Student: The target is chitinase from Sordariomycetes, and the sequence may be one domain of it: MGYDYAGGFSNAAGHAANLYVNDGIPGSTPFSTDAAIRAYLAAGVPANKIVLGMPLYGRSFQNTAGLGGTFNGIGQGKWDEGVWDYKDLPRSASAKMYCDNKAQGCYSYDSSTRELISFDTPEVVKQKVAYVKKSGLGGSMFWEASGDRSGACSLIGTSNDALQFLNKSENWLAYPASRYRNIASGLRG
The binder is a 63-residue minibinder, and its starting design is: SSDDEILVARDVDGKGTFVIVYEPDGDVRVFFIDEDGNTTEVDASKVFVAFDINGVVYAGIRN

In silico complex, binder last:
């Protein structure tokens, strides 16, 4: 829930996890998180039982002129066809970042390879967390942990910071290498 | 700094604690510590992380 709105099954290169519709770019927002949440609420699901899911991966579109354009092929990907870990995006130094502030969706576009990859940024995650809080939803969720970046670019860390009333140091630790090796080795076993 | 970044999360099933380690090379490793203190490494690509509205951090495994 909250992602996989566009991919190889789509008619146009579009946002895969956008929060809102952007009617100004036809074909770019075939679905939106806001529309899905409103449909669940209208069906009687209590807001506090809804968890907003966020992806730690992006979806690619090849041979496209850009957002809303036609495409041909989605590429190999890392996990599945057209799926890449967030931590590896953008895929190249020649790719440029673009953000659609109406849709609250971001993407990279490499004009030399004509590849577009839809993925979330820390700013989009902040907007989604604000949406969770404003709408009274039960929380947020990320799929999946191996795709995250550390530090200020961590999407999990961004959600943590946006939700905490307390200092994030309670959840995030600087961990000495010697203690990490003890945990990693499973010293009891 | 030179230390790994660590996120500690409660098991959604209440059976222990997940430790999520951001390594300097960009790998993310996940360990589960059960109620008896046994530590096992789990496949990080199967781990979701969730937050409730109070900012309490949970983790779990999905196939």
């Amino acid at each position: 829930m909250g992602y996989d709105y566009a991919g190889g099954f789509s008619n146009a290169a579009g946002h895969a996890a956008n929060l809102y519709v952007n009617d100004g770019i036809p074909g770019s927002t075939p679905f939106s998180t806001d529309a899905a949440i409103r449909a669940y609420l209208a069906a009687g699901v209590p807001a506090n039982k809804i968890v907003l899911g966020m992806p730690l991966y992006g979806r690619s579109f090849q041979n496209t002129a850009g957002l809303g354009g036609t495409f041909n092929g989605i590429g190999q990907g890392k996990w599945d066809e057209g799926v890449w870990d967030y931590k590896d995006l953008p895929r190249s130094a020649s790719a440029k970042m673009y953000c659609d502030n109406k849709a609250q969706g971001c993407y990279s576009y490499d004009s030399s390879t004509r590849e577009l990859i839809s993925f979330d940024t820390p700013e989009v995650v902040k907007q989604k967390v604000a949406y969770v809080k404003k709408s009274g939803l039960g929380g947020s969720m990320f799929w999946e942990a191996s795709g995250d970046r550390s530090g200020a670019c961590s999407l999990i860390g961004t959600s943590n910071d946006a939700l905490q009333f307390l200092n994030k140091s309670e959840n995030w630790l600087a961990y000495p290498a010697s203690r990490y090796r003890n945990i990693a080795s499973g010293l009891r076993g | 700094s030179s230390d790994d970044e660590i996120l500690v999360a409660r098991d959604v099933d209440g059976k222990g604690t997940f430790v999520i380690v951001y390594e300097p090379d960009g790998d993310v490793r996940v360990f589960f510590i059960d109620e008896d203190g046994n530590t096992t490494e789990v496949d990080a690509s199967k781990v979701f992380v969730a937050f409730d509205i109070n900012g309490v951090v949970y983790a779990g495994i999905r196939n």
Every structure and every effect on binding discussed here is computed, from how a structure prediction model judges the interface; nothing is measured. The first variant carries R29W and D52T. In the starting design, the binder's Arg29, on strand 3, hydrogen-bonds to the target's Tyr180, while Asp52, on strand 5, only grazes the target's Gly138, Gly139 and Leu163. What happens?

Tutor: It comes out behind in the prediction, so the starting design stays the best design so far. Trp29 finds no lasting partner on the target, and Thr52 makes the same light touches as Asp52. Losing the polar link to Tyr180 is a plausible cause, though the two substitutions were not separated.

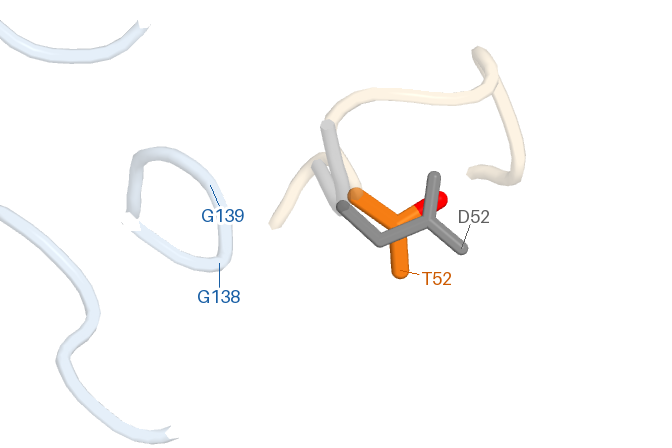
Close-up of D52T, with the old side chain gray, the new one orange, and target residues Gly138 and Gly139 blue. Throughout, dashed lines are the polar contacts of just the one model drawn; a bond that most other predictions lack is treated as absent in the text.

Student: Next come D36E, N38H, A44V and K46P. Asp36 and Asn38 have no steady contact. Ala44, in a loop, pairs backbone to backbone with the target's Ser146 and packs against it, and Lys46 lightly touches the target's Trp143.

Tutor: The model makes this variant less likely to bind, and it is not carried forward. Pro46 now packs against Trp143 and Glu144, but Val44 loses Ser146 altogether. Elsewhere, the binder's Gly26 drops its backbone hydrogen bond to the target's Lys87, and Val28 leaves Ala145. Val is larger than Ala, so crowding at position 44 may contribute.

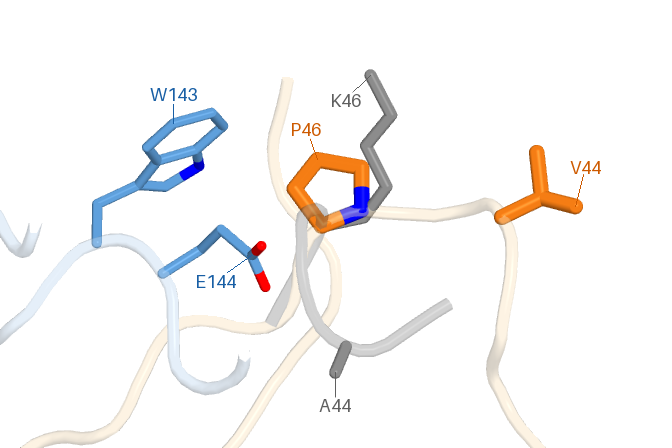
Close-up of A44V and K46P near target residues Trp143 and Glu144, with the old binder laid onto the new pose.

Student: Then F48W and F51V, both on strand 5. Phe48 packs on the target's Met141 and Trp143. Phe51 pairs through its backbone with Ser140 and packs on Phe142, Ile156, Ser159, Asn160 and Leu163.

Tutor: This pair is predicted to strengthen binding, and it becomes the best design so far. Trp48 keeps both of Phe48's neighbors. Val51 keeps the backbone pairing but packs only on Asn160 and Leu163, and Ala44 loses its backbone bond to Ser146. The contacts shrink overall, so they don't explain the gain.

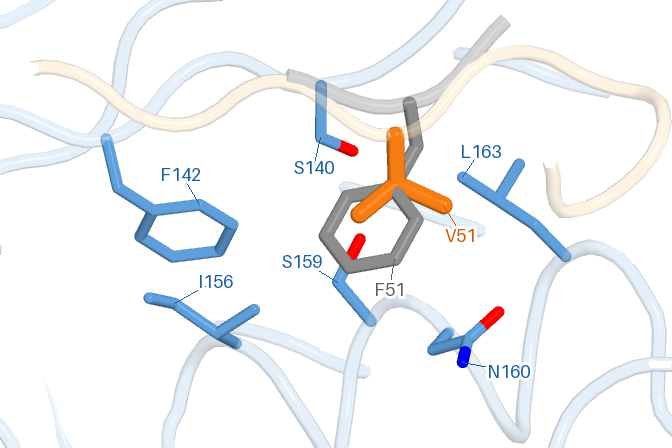
Close-up of F51V with target residues Ser140, Phe142, Ile156, Ser159, Asn160 and Leu163.

Student: On that design, V19A and F31M. Val19, on strand 2, packs on the target's Ile183; Phe31, on strand 3, has no steady contact.

Tutor: The prediction hardly moves, and the best design so far is kept. Ala19 only skims Ile183 and Leu187, and Met31 still has no steady partner. This edge of the interface probably contributes little.

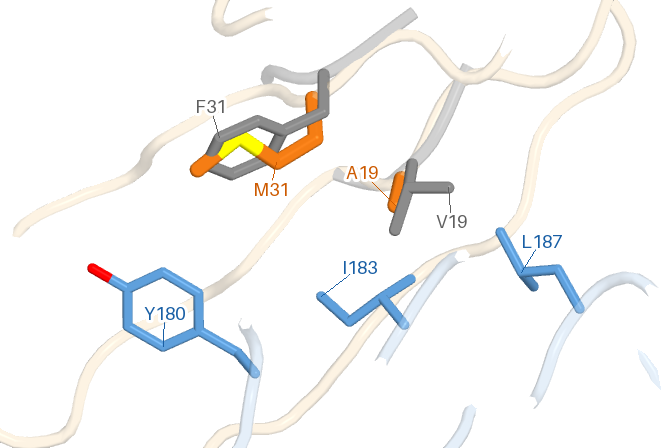
Close-up of F31M and V19A with target residues Tyr180, Ile183 and Leu187.

Student: What about E5R, V21A, E23H and V30S? Glu5, on strand 1, hydrogen-bonds through its side chain to the backbone of the target's Gly151 and packs on Ser150. Glu23, on strand 2, hydrogen-bonds to Tyr180. Val21 has no steady contact, and Val30 barely meets Ala145.

Tutor: Binding is predicted to weaken, so the set is dropped. Arg5 gives up Gly151 and Ser150, and its backbone pairs with Leu173 instead. His23 trades Tyr180 for Arg188, Ala21 makes only faint contacts, and Ser30 makes none that last. New contacts from Leu7 and Val8 don't rescue it. Reversing the charge at position 5 may well hurt, but four changes came together.

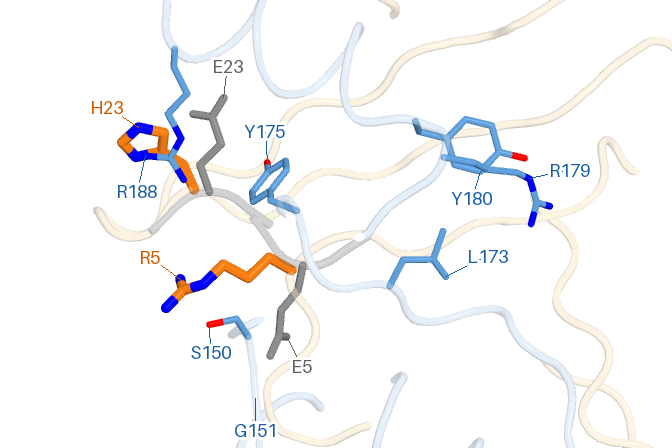
Close-up of E5R and E23H with target residues Ser150, Gly151, Leu173, Tyr175, Arg179, Tyr180 and Arg188.

Student: Now D4K with V51T. Asp4, in a loop, pairs backbone to backbone with the target's Tyr175. Val51 does the same with Ser140 and packs on Asn160 and Leu163.

Tutor: By the model, this variant is about as likely to bind as before, so nothing is carried forward. Lys4 loses the Tyr175 pairing. Thr51 keeps all of Val51's contacts and adds a hydrogen bond to Asn160, as its polar side chain allows. Whether one effect offsets the other can't be told.

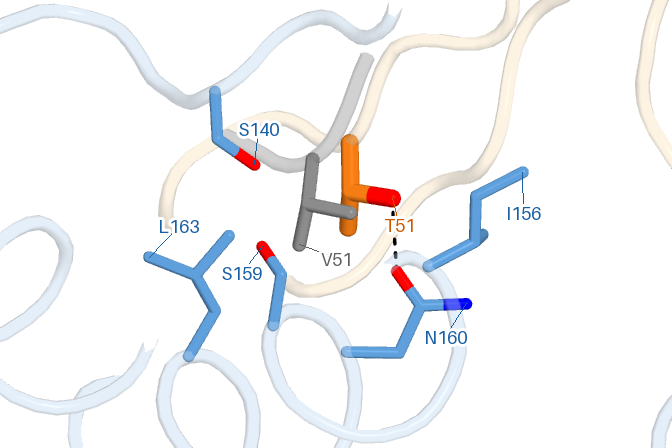
Close-up of V51T with target residues Ser140, Ile156, Ser159, Asn160 and Leu163.

Student: Try E5Y and V49T. Glu5 still holds Gly151 and Ser150. Val49, in the middle of strand 5, pairs through its backbone with the target's Phe142 and packs on Ile156.

Tutor: This one falls far behind in the prediction, and the best design so far stands. Tyr5 still packs on Ser150 but no longer bonds to Gly151. Thr49 keeps both of Val49's contacts, yet it sets a more polar side chain against the greasy Ile156. Either change could be costly. The binder's Ser45 also loses the target's Trp79.

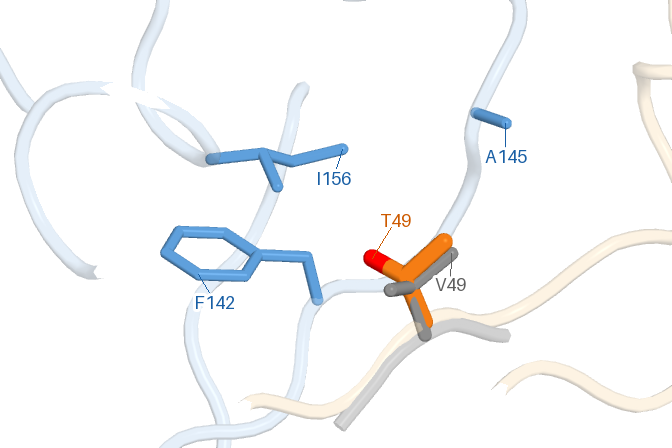
Close-up of V49T with target residues Phe142, Ala145 and Ile156.

Student: Then D4T, Y22F, E23D and V49F. Asp4 pairs with Tyr175, Glu23 bonds to Tyr180, and Val49 has Phe142 and Ile156. Tyr22, on strand 2, hydrogen-bonds to the target's Asp148 and packs on Asp148, Arg149, Ser150 and Trp172.

Tutor: Predicted binding weakens greatly, and the set is rejected. The model can't settle on a trustworthy arrangement, so there are no new contacts to read. Phe22 lacks the hydroxyl that lets Tyr22 hydrogen-bond to Asp148, which may matter, but the blame can't be divided among four substitutions.

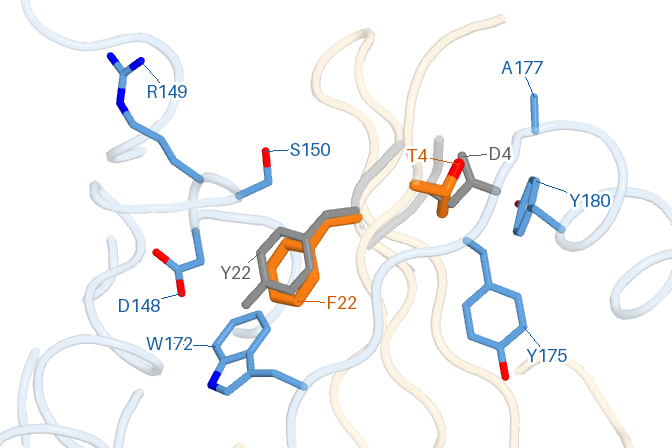
Close-up of Y22F and D4T with target residues Asp148, Arg149, Ser150, Trp172, Tyr175, Ala177 and Tyr180.

Student: D4L and V8L are next. Asp4 has its backbone pairing with Tyr175, and Val8, on strand 1, has one with the target's Asn171.

Tutor: No real change is predicted, so the best design so far remains. Both backbone pairings survive. Leu4 also packs on Tyr180 and Leu8 on Leu173, while the binder's Asp3 and Glu23 gain contacts with Ala174 and Tyr180. Extra greasy contact here seems to buy nothing.

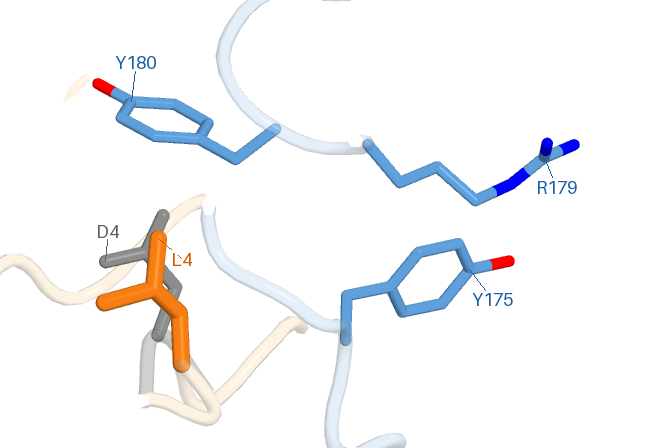
Close-up of D4L with target residues Tyr175, Arg179 and Tyr180.

Student: How about E23Q and A44Y? Glu23 hydrogen-bonds to Tyr180, and Ala44 packs on Ser146.

Tutor: The variant is much less likely to bind, by the model, and is set aside. Gln23 has no steady contact. Tyr44 still packs on Ser146, but Val28 loses Ala145 and Ser45 loses Trp79, while Leu7 gains Ile156. Tyr is far bulkier than Ala, so crowding in this loop is a reasonable suspicion, with Gln23 a possible contributor.

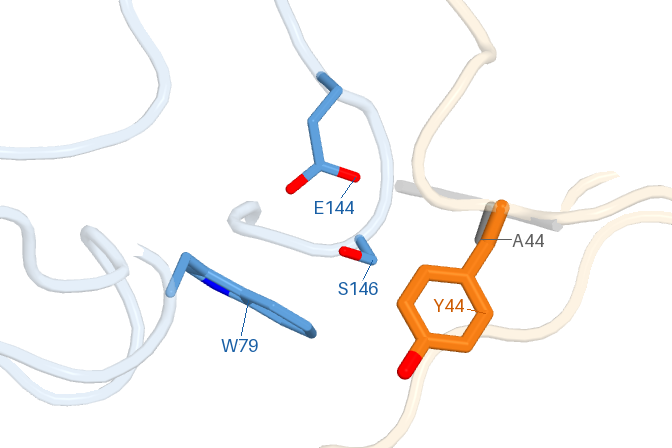
Close-up of A44Y with target residues Trp79, Glu144 and Ser146.

Student: Now D27R and W48D. Asp27, on strand 3, just reaches the target's Lys87. Trp48 packs on Met141 and Trp143.

Tutor: It comes out behind, and Trp48 stays. Asp48 leaves Met141 and only brushes Phe142, Trp143 and Glu144; Arg27 touches Lys87 as faintly as Asp27 did. Ser45 loses Trp79 again. A small, charged side chain is probably a poor stand-in for a large aromatic one at position 48, though Arg27 also puts positive charge near Lys87.

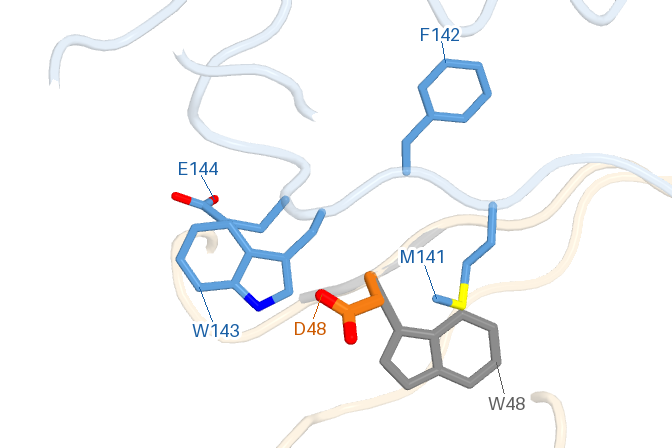
Close-up of W48D with target residues Met141, Phe142, Trp143 and Glu144.

Student: D27P with V49L, then. Asp27 has that light touch on Lys87, and Val49 has its pairing with Phe142 and its packing on Ile156.

Tutor: Binding is predicted to weaken by a wide margin, so neither is kept. Leu49 holds both of Val49's contacts and adds Ala145. Pro27 touches nothing steadily, Gly26 loses its backbone bond to Lys87, and Ser45 loses Trp79. Leu's extra size may suit position 49 badly, but Pro27 could equally be responsible.

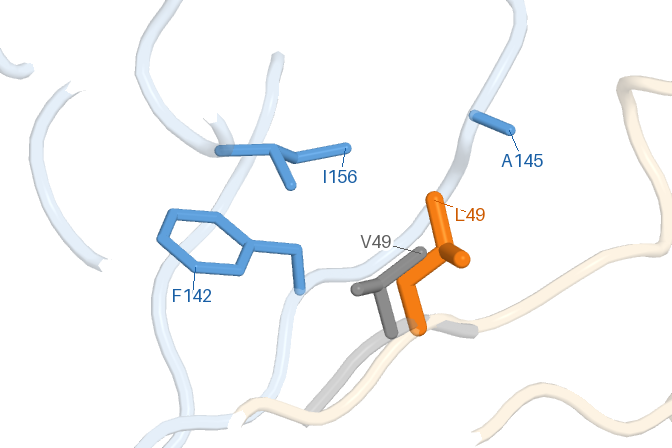
Close-up of V49L with target residues Phe142, Ala145 and Ile156.

Student: Y22I and K46F follow. Tyr22 has its hydrogen bond to Asp148 and packs on Asp148, Arg149, Ser150 and Trp172; Lys46 lightly touches Trp143.

Tutor: The prediction puts this far behind the best design so far, which is unchanged. Again the modelled complex is too uncertain to give contacts. Ile has neither the aromatic ring nor the hydroxyl of Tyr, a likely handicap beside Asp148, but Phe46 changed too.

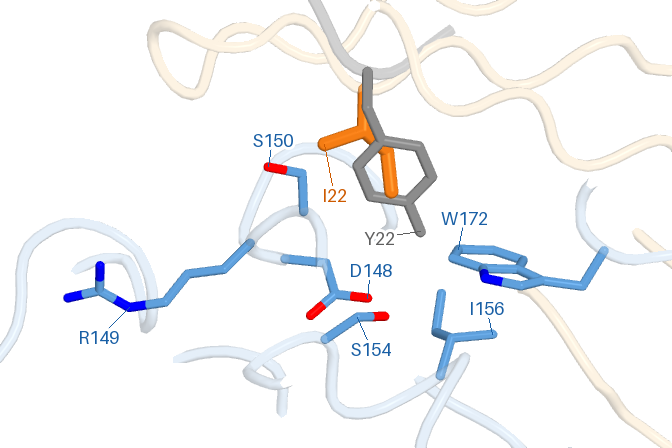
Close-up of Y22I with target residues Asp148, Arg149, Ser150, Ser154, Ile156 and Trp172.

Student: Next, V8Q, A50L, V56N and V57N. Val8 pairs with Asn171 through its backbone, Ala50 on strand 5 packs on Met141, and Val57 on strand 6 packs on Asn171. Val56 has no steady contact.

Tutor: This set comes out ahead in the prediction and becomes the best design so far. The binder shifts on the target. Leu50 packs on the target's Val51, Gly139 and Met141; Asn57 hydrogen-bonds to Asn160; Gln8 makes only faint contacts, and Asn56 none that last. Leu7 gains Ile156 and Ala44 regains its backbone bond to Ser146, while Val28 loses Ala145 and the binder's Val51 loses Leu163. Leu50's larger greasy surface may help, but the gain belongs to the set.

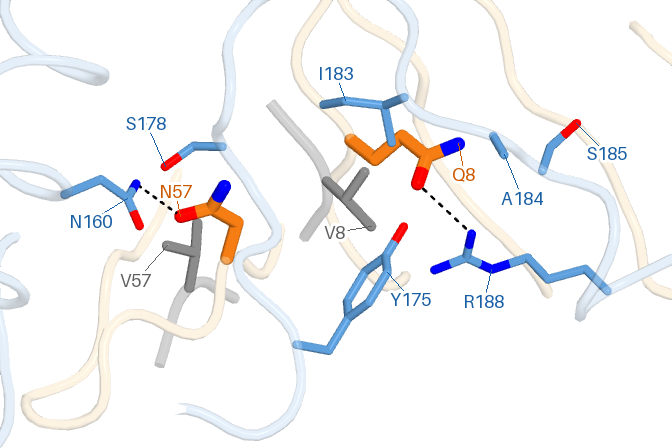
Close-up of V8Q and V57N with target residues Asn160, Tyr175, Ser178, Ile183, Ala184, Ser185 and Arg188.

Student: From there, Q8E and N57V. Gln8 barely meets Tyr175 and Ile183, and Asn57 hydrogen-bonds to Asn160.

Tutor: Predicted binding stays level, so the best design so far keeps Gln8 and Asn57. Neither Glu8 nor Val57 has a steady contact, and the binder shifts again. The bond to Asn160 is apparently not decisive.

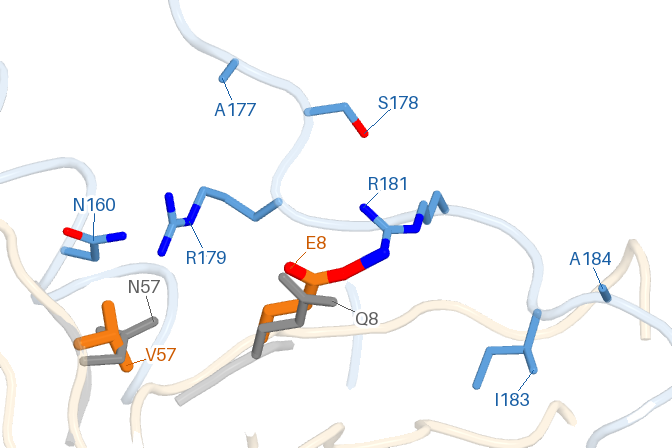
Close-up of Q8E and N57V with target residues Asn160, Ala177, Ser178, Arg179, Arg181, Ile183 and Ala184.

Student: Q8E again, now with L50F. Gln8 has the same faint contacts, and Leu50 packs on the target's Val51, Gly139 and Met141.

Tutor: The model finds this variant more likely to bind, and it is the new best design so far. Phe50 packs on the target's Val51, Gly138, Gly139 and Ser140, Glu8 has no steady contact, and the binder's Val51 loses Asn160 as the pose shifts. Since Q8E made no difference alongside N57V, the broad aromatic Phe50 is the likelier source, though it wasn't tested alone.

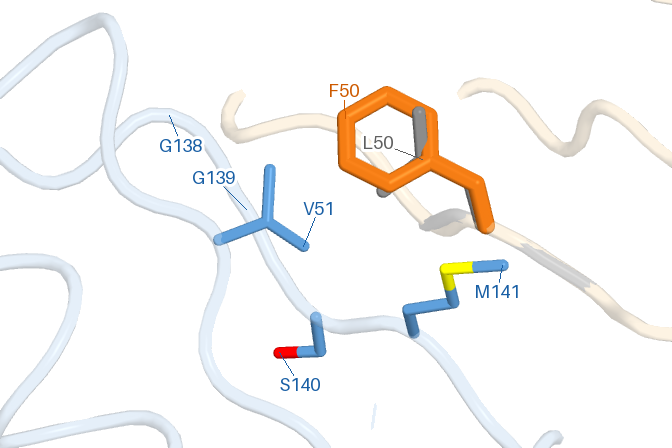
Close-up of L50F with target residues Val51, Gly138, Gly139, Ser140 and Met141.

Student: Now E5Q, G26D, N57Y and R62F. Glu5 holds Gly151 and Ser150, Gly26 gives a backbone hydrogen bond to Lys87, Asn57 bonds to Asn160, and Arg62 packs on Trp143.

Tutor: It is predicted to weaken binding, so all four are dropped. Yet contacts multiply. Asp26 keeps the Lys87 bond and adds a salt bridge to Arg149 and hydrogen bonds to Ser150. Tyr57 keeps Asn160 and packs on Ile156, and Phe62 still packs on Trp143. Gln5 keeps Gly151 but loses Ser150, and Leu7 loses Ile156. These contacts don't explain the result.

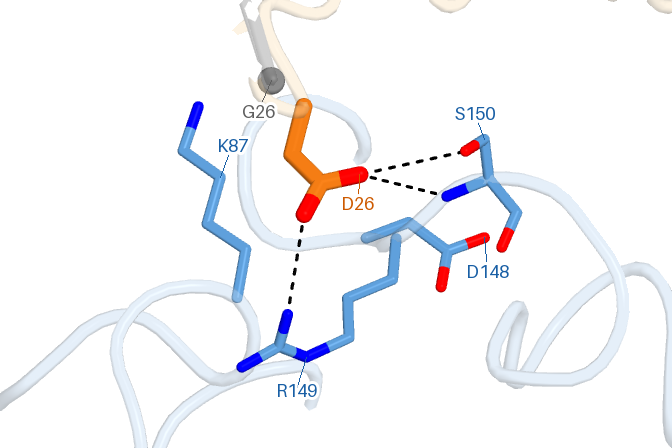
Close-up of G26D with target residues Lys87, Asp148, Arg149 and Ser150, with the old binder laid onto the new pose.

Student: And L7D with V47I? Leu7, on strand 1, packs on Ile156. Val47, on strand 5, pairs through its backbone with Ala145 and packs on it.

Tutor: This variant lands far behind, leaving the best design so far in place. Ile47 keeps both of Val47's contacts, but Asp7 has none that last. The pose shifts: Glu5 loses Ser150 and Tyr22 its bond to Asp148, while Ile6 and Phe31 pick up new neighbors. A charged side chain is a poor match for greasy Ile156, which probably accounts for part of the loss.

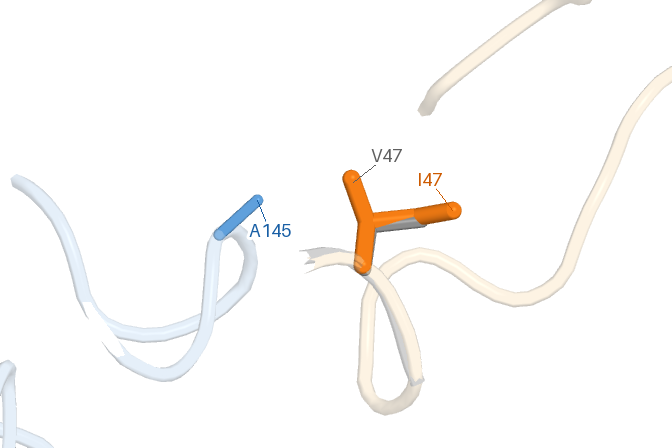
Close-up of V47I with target residue Ala145, with the old binder laid onto the new pose.

Student: Which design is the overall best, then?

Tutor: The one with Glu8 and Phe50. It differs from the start by V8E, F48W, A50F, F51V, V56N and V57N, and is predicted to bind far better than the starting design. Its sequence is: SSDDEILEARDVDGKGTFVIVYEPDGDVRVFFIDEDGNTTEVDASKVWVFVDINGNNYAGIRN

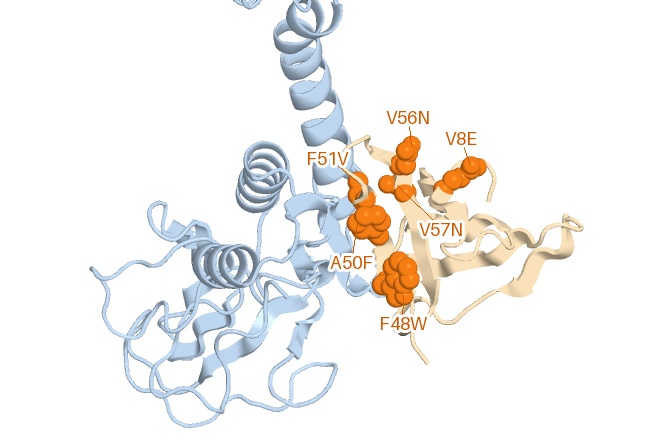
The whole final complex, target pale blue and binder pale orange, with side chains that differ from the start as orange spheres.

Student: What does this target want from a binder?

Tutor: The predictions favor a strand 5 that pairs along the target's Ser140, Phe142 and Ala145. On it, position 48 favors a large aromatic beside Met141 and Trp143. Position 49 favors Val: Thr, Phe and Leu all appeared in variants that fell far behind, always with other changes. Position 50 favors a large greasy side chain, with Leu and then Phe in the sets that gained. Position 51 accepts Val or Thr.

Around that strand, keep Tyr22 for Asp148, Glu5 for Gly151, Leu7 for Ile156 and small Ala44 beside Ser146. Every variant that altered one of these fell behind, though never with that change alone. Positions 4, 8 and 19 look tolerant, and 57 accepts Asn or Val.

Avoid charge at positions 7 and 48, and bulk at 44. And don't simply count contacts: the variant with Asp26 and Tyr57 gained several and was still predicted to bind less well.